Interviewer: Which surface of the target does the binder cover? The target is a BolA family transcriptional regulator from an unclassified Leptospira, possibly one domain of it, and the binder is a nanobody, numbered sequentially along its chain.

Target: MRTTRIKNLLTDNFSPSKMEIIDFTNEHRGHSGQDGSDETHIRLHIGGEVFEDLTLLESHRRIQDCLKAEFASGLHALEIHILK

Starting nanobody: QVKLEESGGGLVQAGRSLRLSCAASEHITFYMTAGWFRQAPGKERESVAVIDLFFFIRSYADSVKGRFTISRDNAKKTLYLQMNSLKPEDTAVYYCAASDGFRINEYSWGQGTQVTVSS

Modelled complex:
Amino acid sequence: MRTTRIKNLLTDNFSPSKMEIIDFTNEHRGHSGQDGSDETHIRLHIGGEVFEDLTLLESHRRIQDCLKAEFASGLHALEIHILK
Amino acid sequence: QVKLEESGGGLVQAGRSLRLSCAASEHITFYMTAGWFRQAPGKERESVAVIDLFFFIRSYADSVKGRFTISRDNAKKTLYLQMNSLKPEDTAVYYCAASDGFRINEYSWGQGTQVTVSS
């Protein structure tokens, strides 16, 4: 499952104290149906000590880099909410 | 070189909404990261929302807590910030910023638009 892989990657890289991963692919029908996979649209709520010292852009970039293999394998859209 | 012009600021009561617009001279979402930043008096400029066209990623700071939505309209070359449930602490000058996609850490900035939220 993509959500399980994302959970493991984010846990390993950020040790978050708060995390919720929501598959919202059904809200965006027609945007993602071409790749044939599920879990193409992910909403992430994430917080932890590492994010306290980062700007939003720095957090955005680090999460994007952490998940780059998922974008290569069918993740189409990611919505990130940084919790502080 | 992209030129950015913010509009839509003003004085509003707490609890109300505003939509900020950022008009661009070029397609701001083509190979670009773009965002909205704000600076309150005596505070450092902070990013509140970021959008990345290449990976279809949107990110939001905790301080806006699901109240703000960043979006774009490529046909109008415009970036938007929908600000709902405004609070006095949202009072700031709001700036849009964009990167041209080849120099991802180099931003073009707008002039800013004042948002003042009264209680």

Designer: It covers a helical face and the strand beside it. On the target's helices, L56, L57 and F71 offer nonpolar surface next to the polar H60, R61 and Q64. The target's strand, A77 to I82, pairs backbone to backbone with the binder's CDR2 and the framework that follows. All structures and binding effects here are computed, not measured.

Interviewer: The first round is S99K, in the binder's CDR3. What happens?

Designer: Computed binding goes down sharply, and the model cannot place the binder reliably. S99 has no stable contact with the target, so lost contacts don't explain the drop.

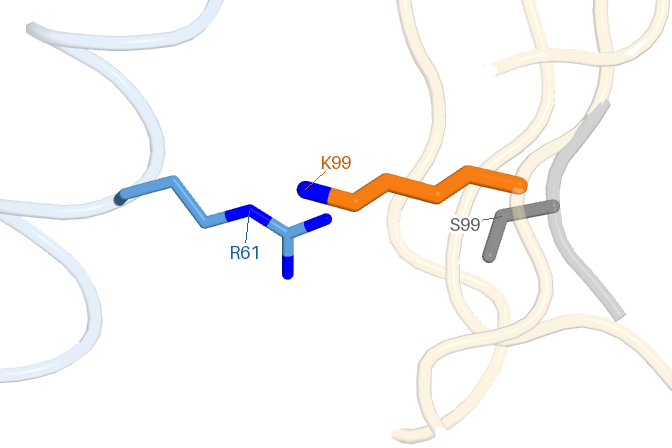
S99K overlaid on the earlier pose near target R61, with the old side chain gray, the new one orange and target residues blue. The close-ups each come from a single predicted structure, whose polar contacts are dashed; the text goes by what most predictions agree on, which may be fewer bonds.

Interviewer: What about T33Q+I57S, in CDR1 and CDR2?

Designer: The predicted effect is strongly negative, with the pose uncertain. Binder T33 hydrogen-bonds to target R61, while I57 nestles against target H60, Q64, F71, L78 and I80. Serine would probably underfill that largely nonpolar site, though either change could be responsible.

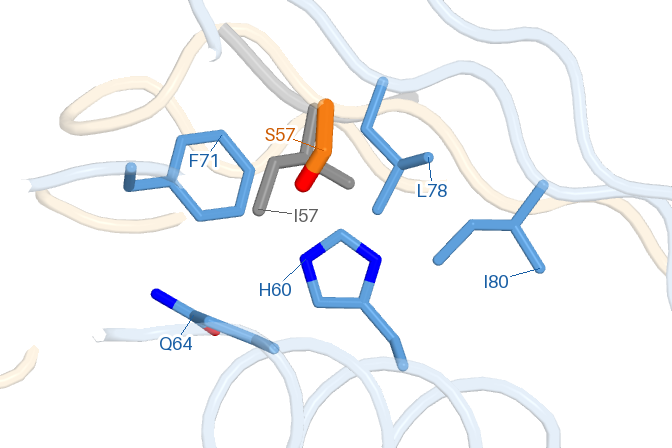
I57S overlaid on the earlier pose, among target H60, Q64, F71, L78 and I80.

Interviewer: And T33V+D52Y?

Designer: It comes out far behind in the prediction, without a dependable pose. Valine lacks the hydroxyl that threonine offers target R61. In CDR2, D52 only grazes target H60 and Q64, and tyrosine might crowd them.

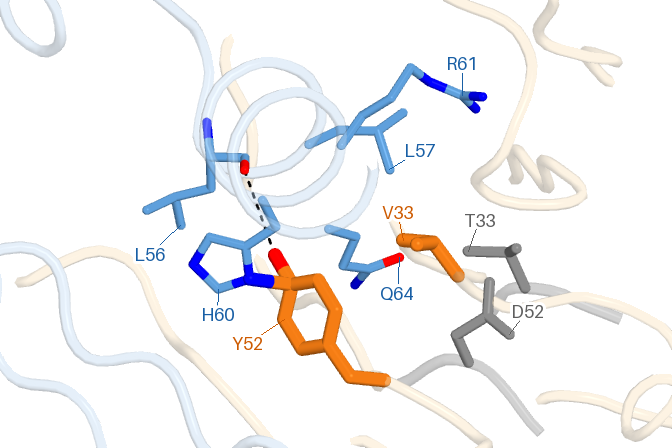
T33V+D52Y near target L57, H60, R61 and Q64.

Interviewer: How does R58T fare, in CDR2?

Designer: Predicted affinity decreases steeply, and no convincing complex emerges. R58 bonds to target L78 and I80 through its backbone, which threonine also has, so those contacts alone don't account for it.

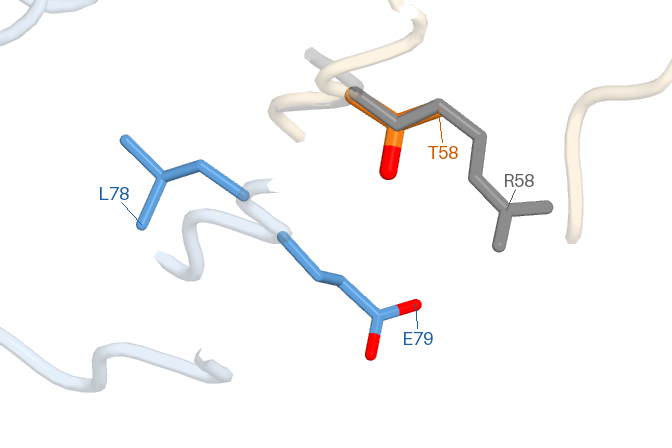
R58T overlaid on the earlier pose beside target L78 and E79.

Interviewer: What does T33Y do?

Designer: The modelled interface deteriorates badly, leaving the binder's placement in doubt. A large ring replaces the small threonine bonded to target R61, and these surroundings apparently don't accommodate the swap.

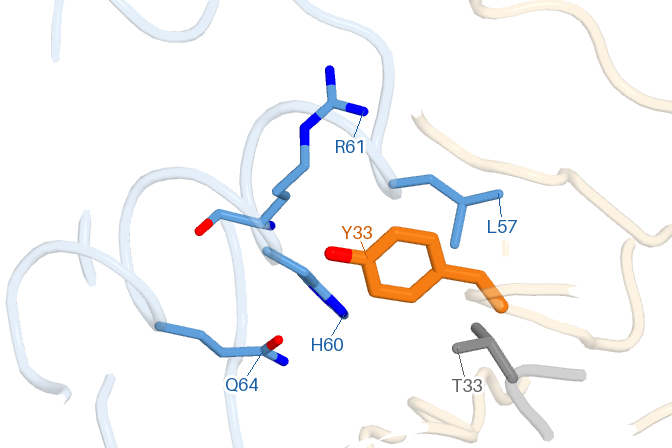
T33Y near target L57, H60, R61 and Q64.

Interviewer: Next is V50I+R58Y, both in CDR2.

Designer: Computed binding goes down. Isoleucine keeps valine's contacts with target L56 and H60 and adds L57, while tyrosine preserves the backbone bonds to L78 and I80. Touching more of the target doesn't guarantee a better prediction.

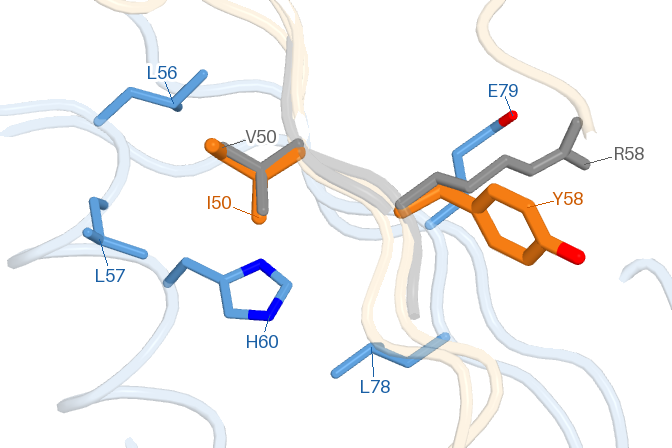
V50I+R58Y with target L56, L57, H60, L78 and E79.

Interviewer: What about F56N+I57F?

Designer: The pair falls far behind in the prediction, with no trustworthy pose. Binder F56 rests on target H76 and A77 and bonds to the L78 backbone. Asparagine gives up that ring, while phenylalanine may overfill the site I57 occupies between helix and strand.

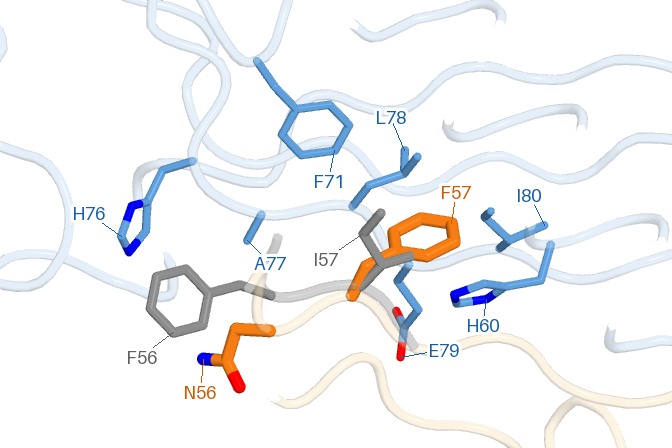
F56N+I57F overlaid on the earlier pose near target H60, F71, H76, A77 and L78.

Interviewer: And R58H?

Designer: Predicted affinity decreases greatly, and the pose is unresolved. Like threonine, histidine is shorter than arginine and usually uncharged. Reach or charge may matter beside the target's acidic E79.

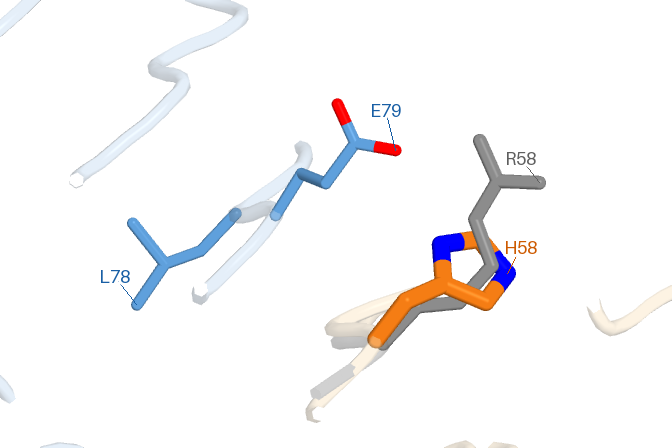
R58H overlaid on the earlier pose beside target L78 and E79.

Interviewer: What happens with D52S?

Designer: The modelled interface improves, and this becomes the working design. Where aspartate only brushed target H60 and Q64, serine hydrogen-bonds to both, suggesting that a small, neutral hydroxyl suits this polar spot. Elsewhere, binder S59 gains contact with target I80, and binder F56 loses H76.

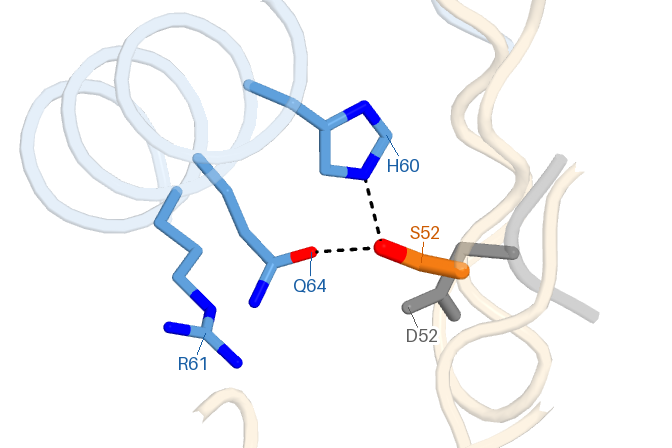
D52S with target H60, R61 and Q64.

Interviewer: Then S59V+Y107L, in CDR2 and CDR3?

Designer: The predicted effect is heavily negative, with no reliable placement. Binder S59 sits against target L56, H60 and I80 and hydrogen-bonds to H60, which valine's side chain cannot do. The other change removes the ring lying on target L57, so the cause stays open.

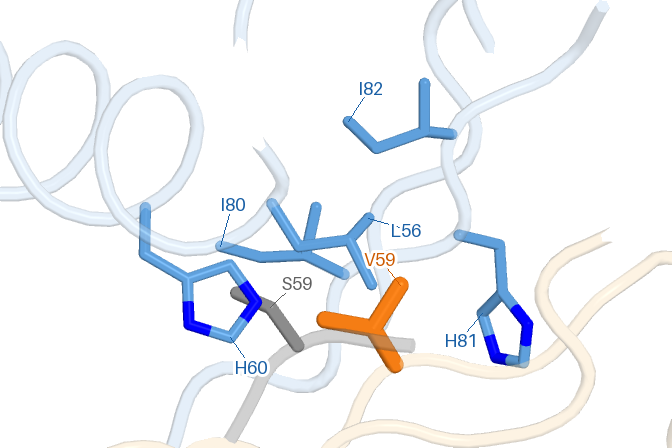
S59V near target L56, H60 and I80.

Interviewer: How about R58M?

Designer: Computed binding stays about level, and the working design keeps arginine. Methionine retains the backbone bonds to target L78 and I80 and leans on E79. Since it is neutral, a long, flexible chain seems to matter more here than charge.

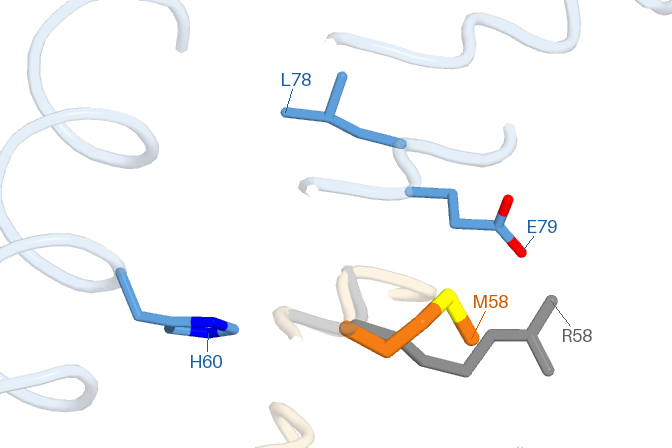
R58M with target H60, L78 and E79.

Interviewer: And R58F+G101F?

Designer: Predicted affinity decreases. The backbone bonds at 58 survive, and binder Y107 gains a hydrogen bond to target R61. In CDR3, G101 only skims R61, and phenylalanine there finds no lasting contact. The contacts don't show which change is costly.

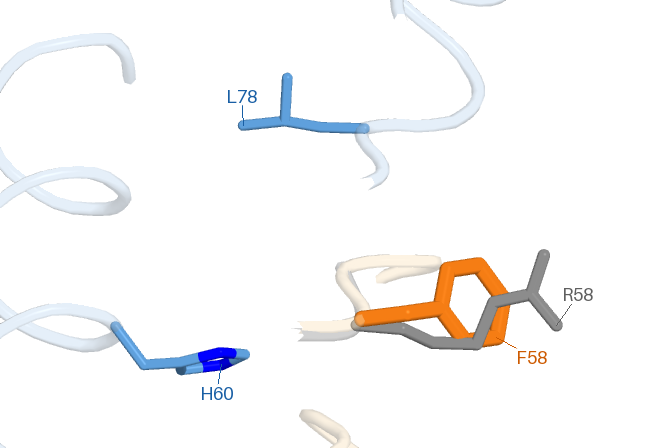
R58F near target H60 and L78.

Interviewer: What about R58S+S59I?

Designer: Computed binding goes far down, and the model settles on no clear pose. Serine shortens the side chain at 58, while isoleucine at 59 adds bulk and removes the hydroxyl beside target H60. Either could disturb the strand pairing.

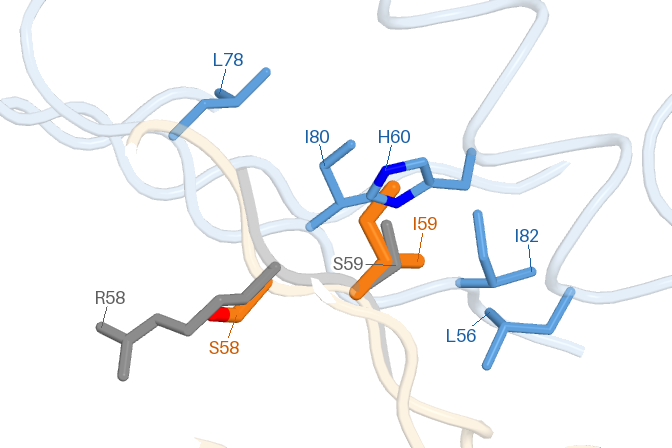
R58S+S59I overlaid on the earlier pose near target L56, H60, L78 and I80.

Interviewer: Next comes S52R+F56W.

Designer: The modelled interface deteriorates severely, with the pose in doubt. Arginine replaces the serine bonded to target H60 and Q64, bringing bulk and positive charge near R61. Tryptophan also enlarges the ring on target A77, so crowding is plausible at either site.

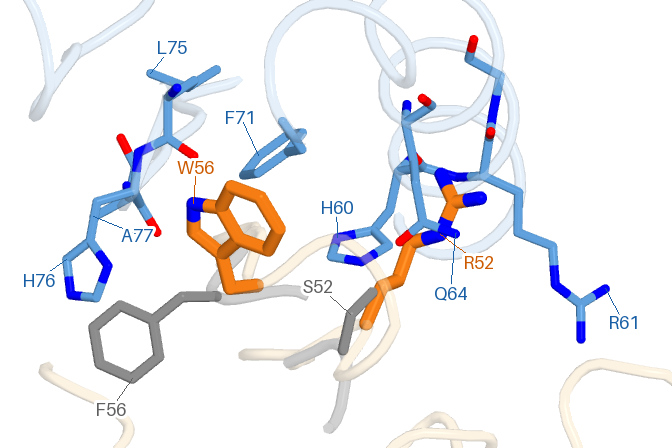
S52R+F56W overlaid on the earlier pose near target H60, R61, Q64, H76 and A77.

Interviewer: What does T33Y+E106L do?

Designer: It comes out far ahead in the prediction and becomes the working design. T33 by now only brushes target L57, whereas tyrosine lies against L57, H60 and R61 and hydrogen-bonds to Q64. In CDR3, position 106 has no persistent target contact before or after. Binder F56 regains target H76, and I57 loses I80.

T33Y alone fared poorly when the binder still had D52. Serine at 52 may make room for the ring, or L106 may help indirectly, but no variant separates these possibilities.

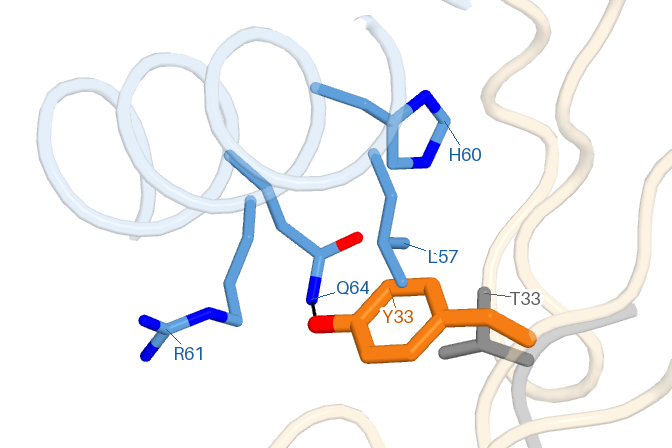
T33Y with target L57, H60, R61 and Q64.

Interviewer: And S59Y?

Designer: Predicted affinity decreases sharply, and the binder's position becomes uncertain. Tyrosine still has a hydroxyl, but carries it on a large ring. The space among target L56, H60 and I80 probably fits only something small.

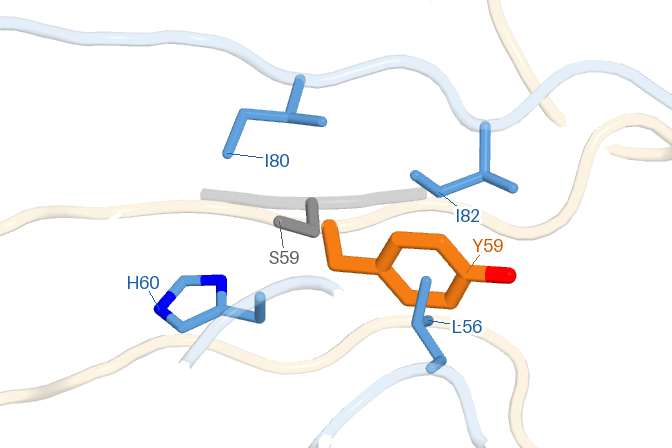
S59Y overlaid on the earlier pose near target L56, H60, I80 and I82.

Interviewer: How does I57T fare?

Designer: The predicted effect is strongly negative. Threonine still touches target H60, Q64 and L78 and even hydrogen-bonds to Q64, but it loses F71, and binder S52 loses its bond to H60. The new polar contact apparently cannot replace isoleucine's nonpolar packing.

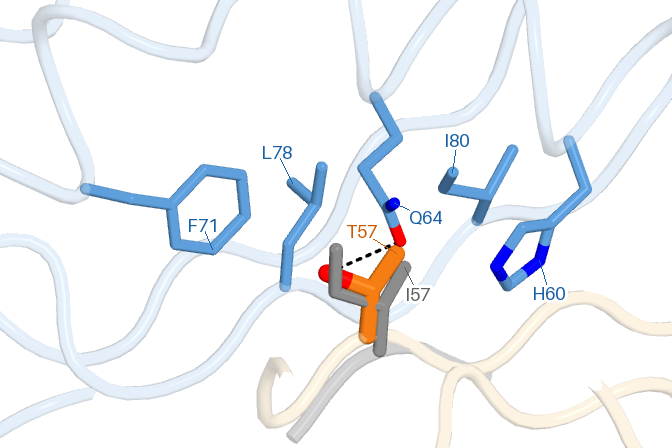
I57T among target H60, Q64, F71, L78 and I80.

Interviewer: What about F56W+S59L?

Designer: Computed binding goes down steeply, without a credible pose. Tryptophan enlarges the ring on target H76 and A77, and leucine cannot make serine's hydrogen bond to H60. This fits a tight site at 59, though the changes aren't separated.

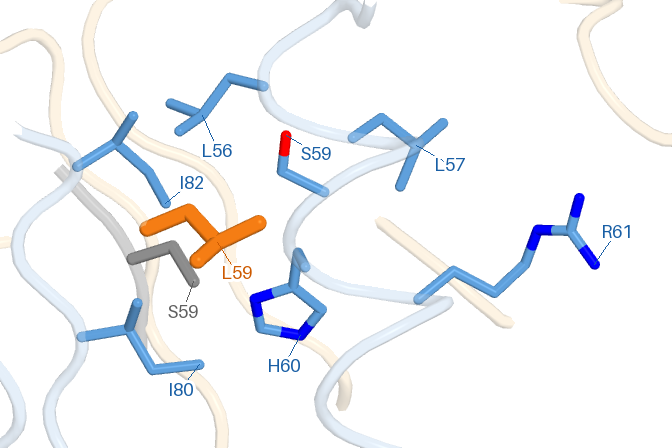
S59L overlaid on the earlier pose near target L56, H60, I80 and I82.

Interviewer: Which design is best overall?

Designer: The one carrying T33Y+D52S+E106L, which is far ahead of the start in the prediction and has a confidently modelled interface.

Final nanobody: QVKLEESGGGLVQAGRSLRLSCAASEHITFYMYAGWFRQAPGKERESVAVISLFFFIRSYADSVKGRFTISRDNAKKTLYLQMNSLKPEDTAVYYCAASDGFRINLYSWGQGTQVTVSS

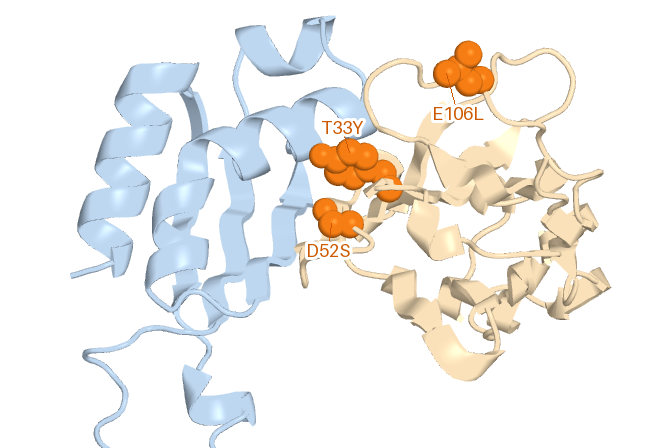
The whole final complex, with the target pale blue, the binder pale orange and side chains that differ from the start as orange spheres.

Interviewer: So what does this target want from a binder?

Designer: The predictions favor pairing with its strand, through backbone bonds from binder F56, R58, Y60 and D62 to target L78, I80 and I82. Position 58 does best with a long, flexible side chain, and in the final model its arginine forms a salt bridge with target E79.

Along the helices, they favor isoleucine at binder 57, reaching target F71 and L78, and small serines at 52 and 59, both bonding to target H60. Tyrosine at 33 spans target L57 to Q64, but is favored only in the design that also has S52 and L106. Binder V50 and F56 add nonpolar cover at either side.

They argue against polar residues at 57, short ones at 58, bulk at 59 and lysine at 99. Large residues at 52, replacements for F56 and rings at 58 also look unfavorable, though that evidence comes mostly from paired changes.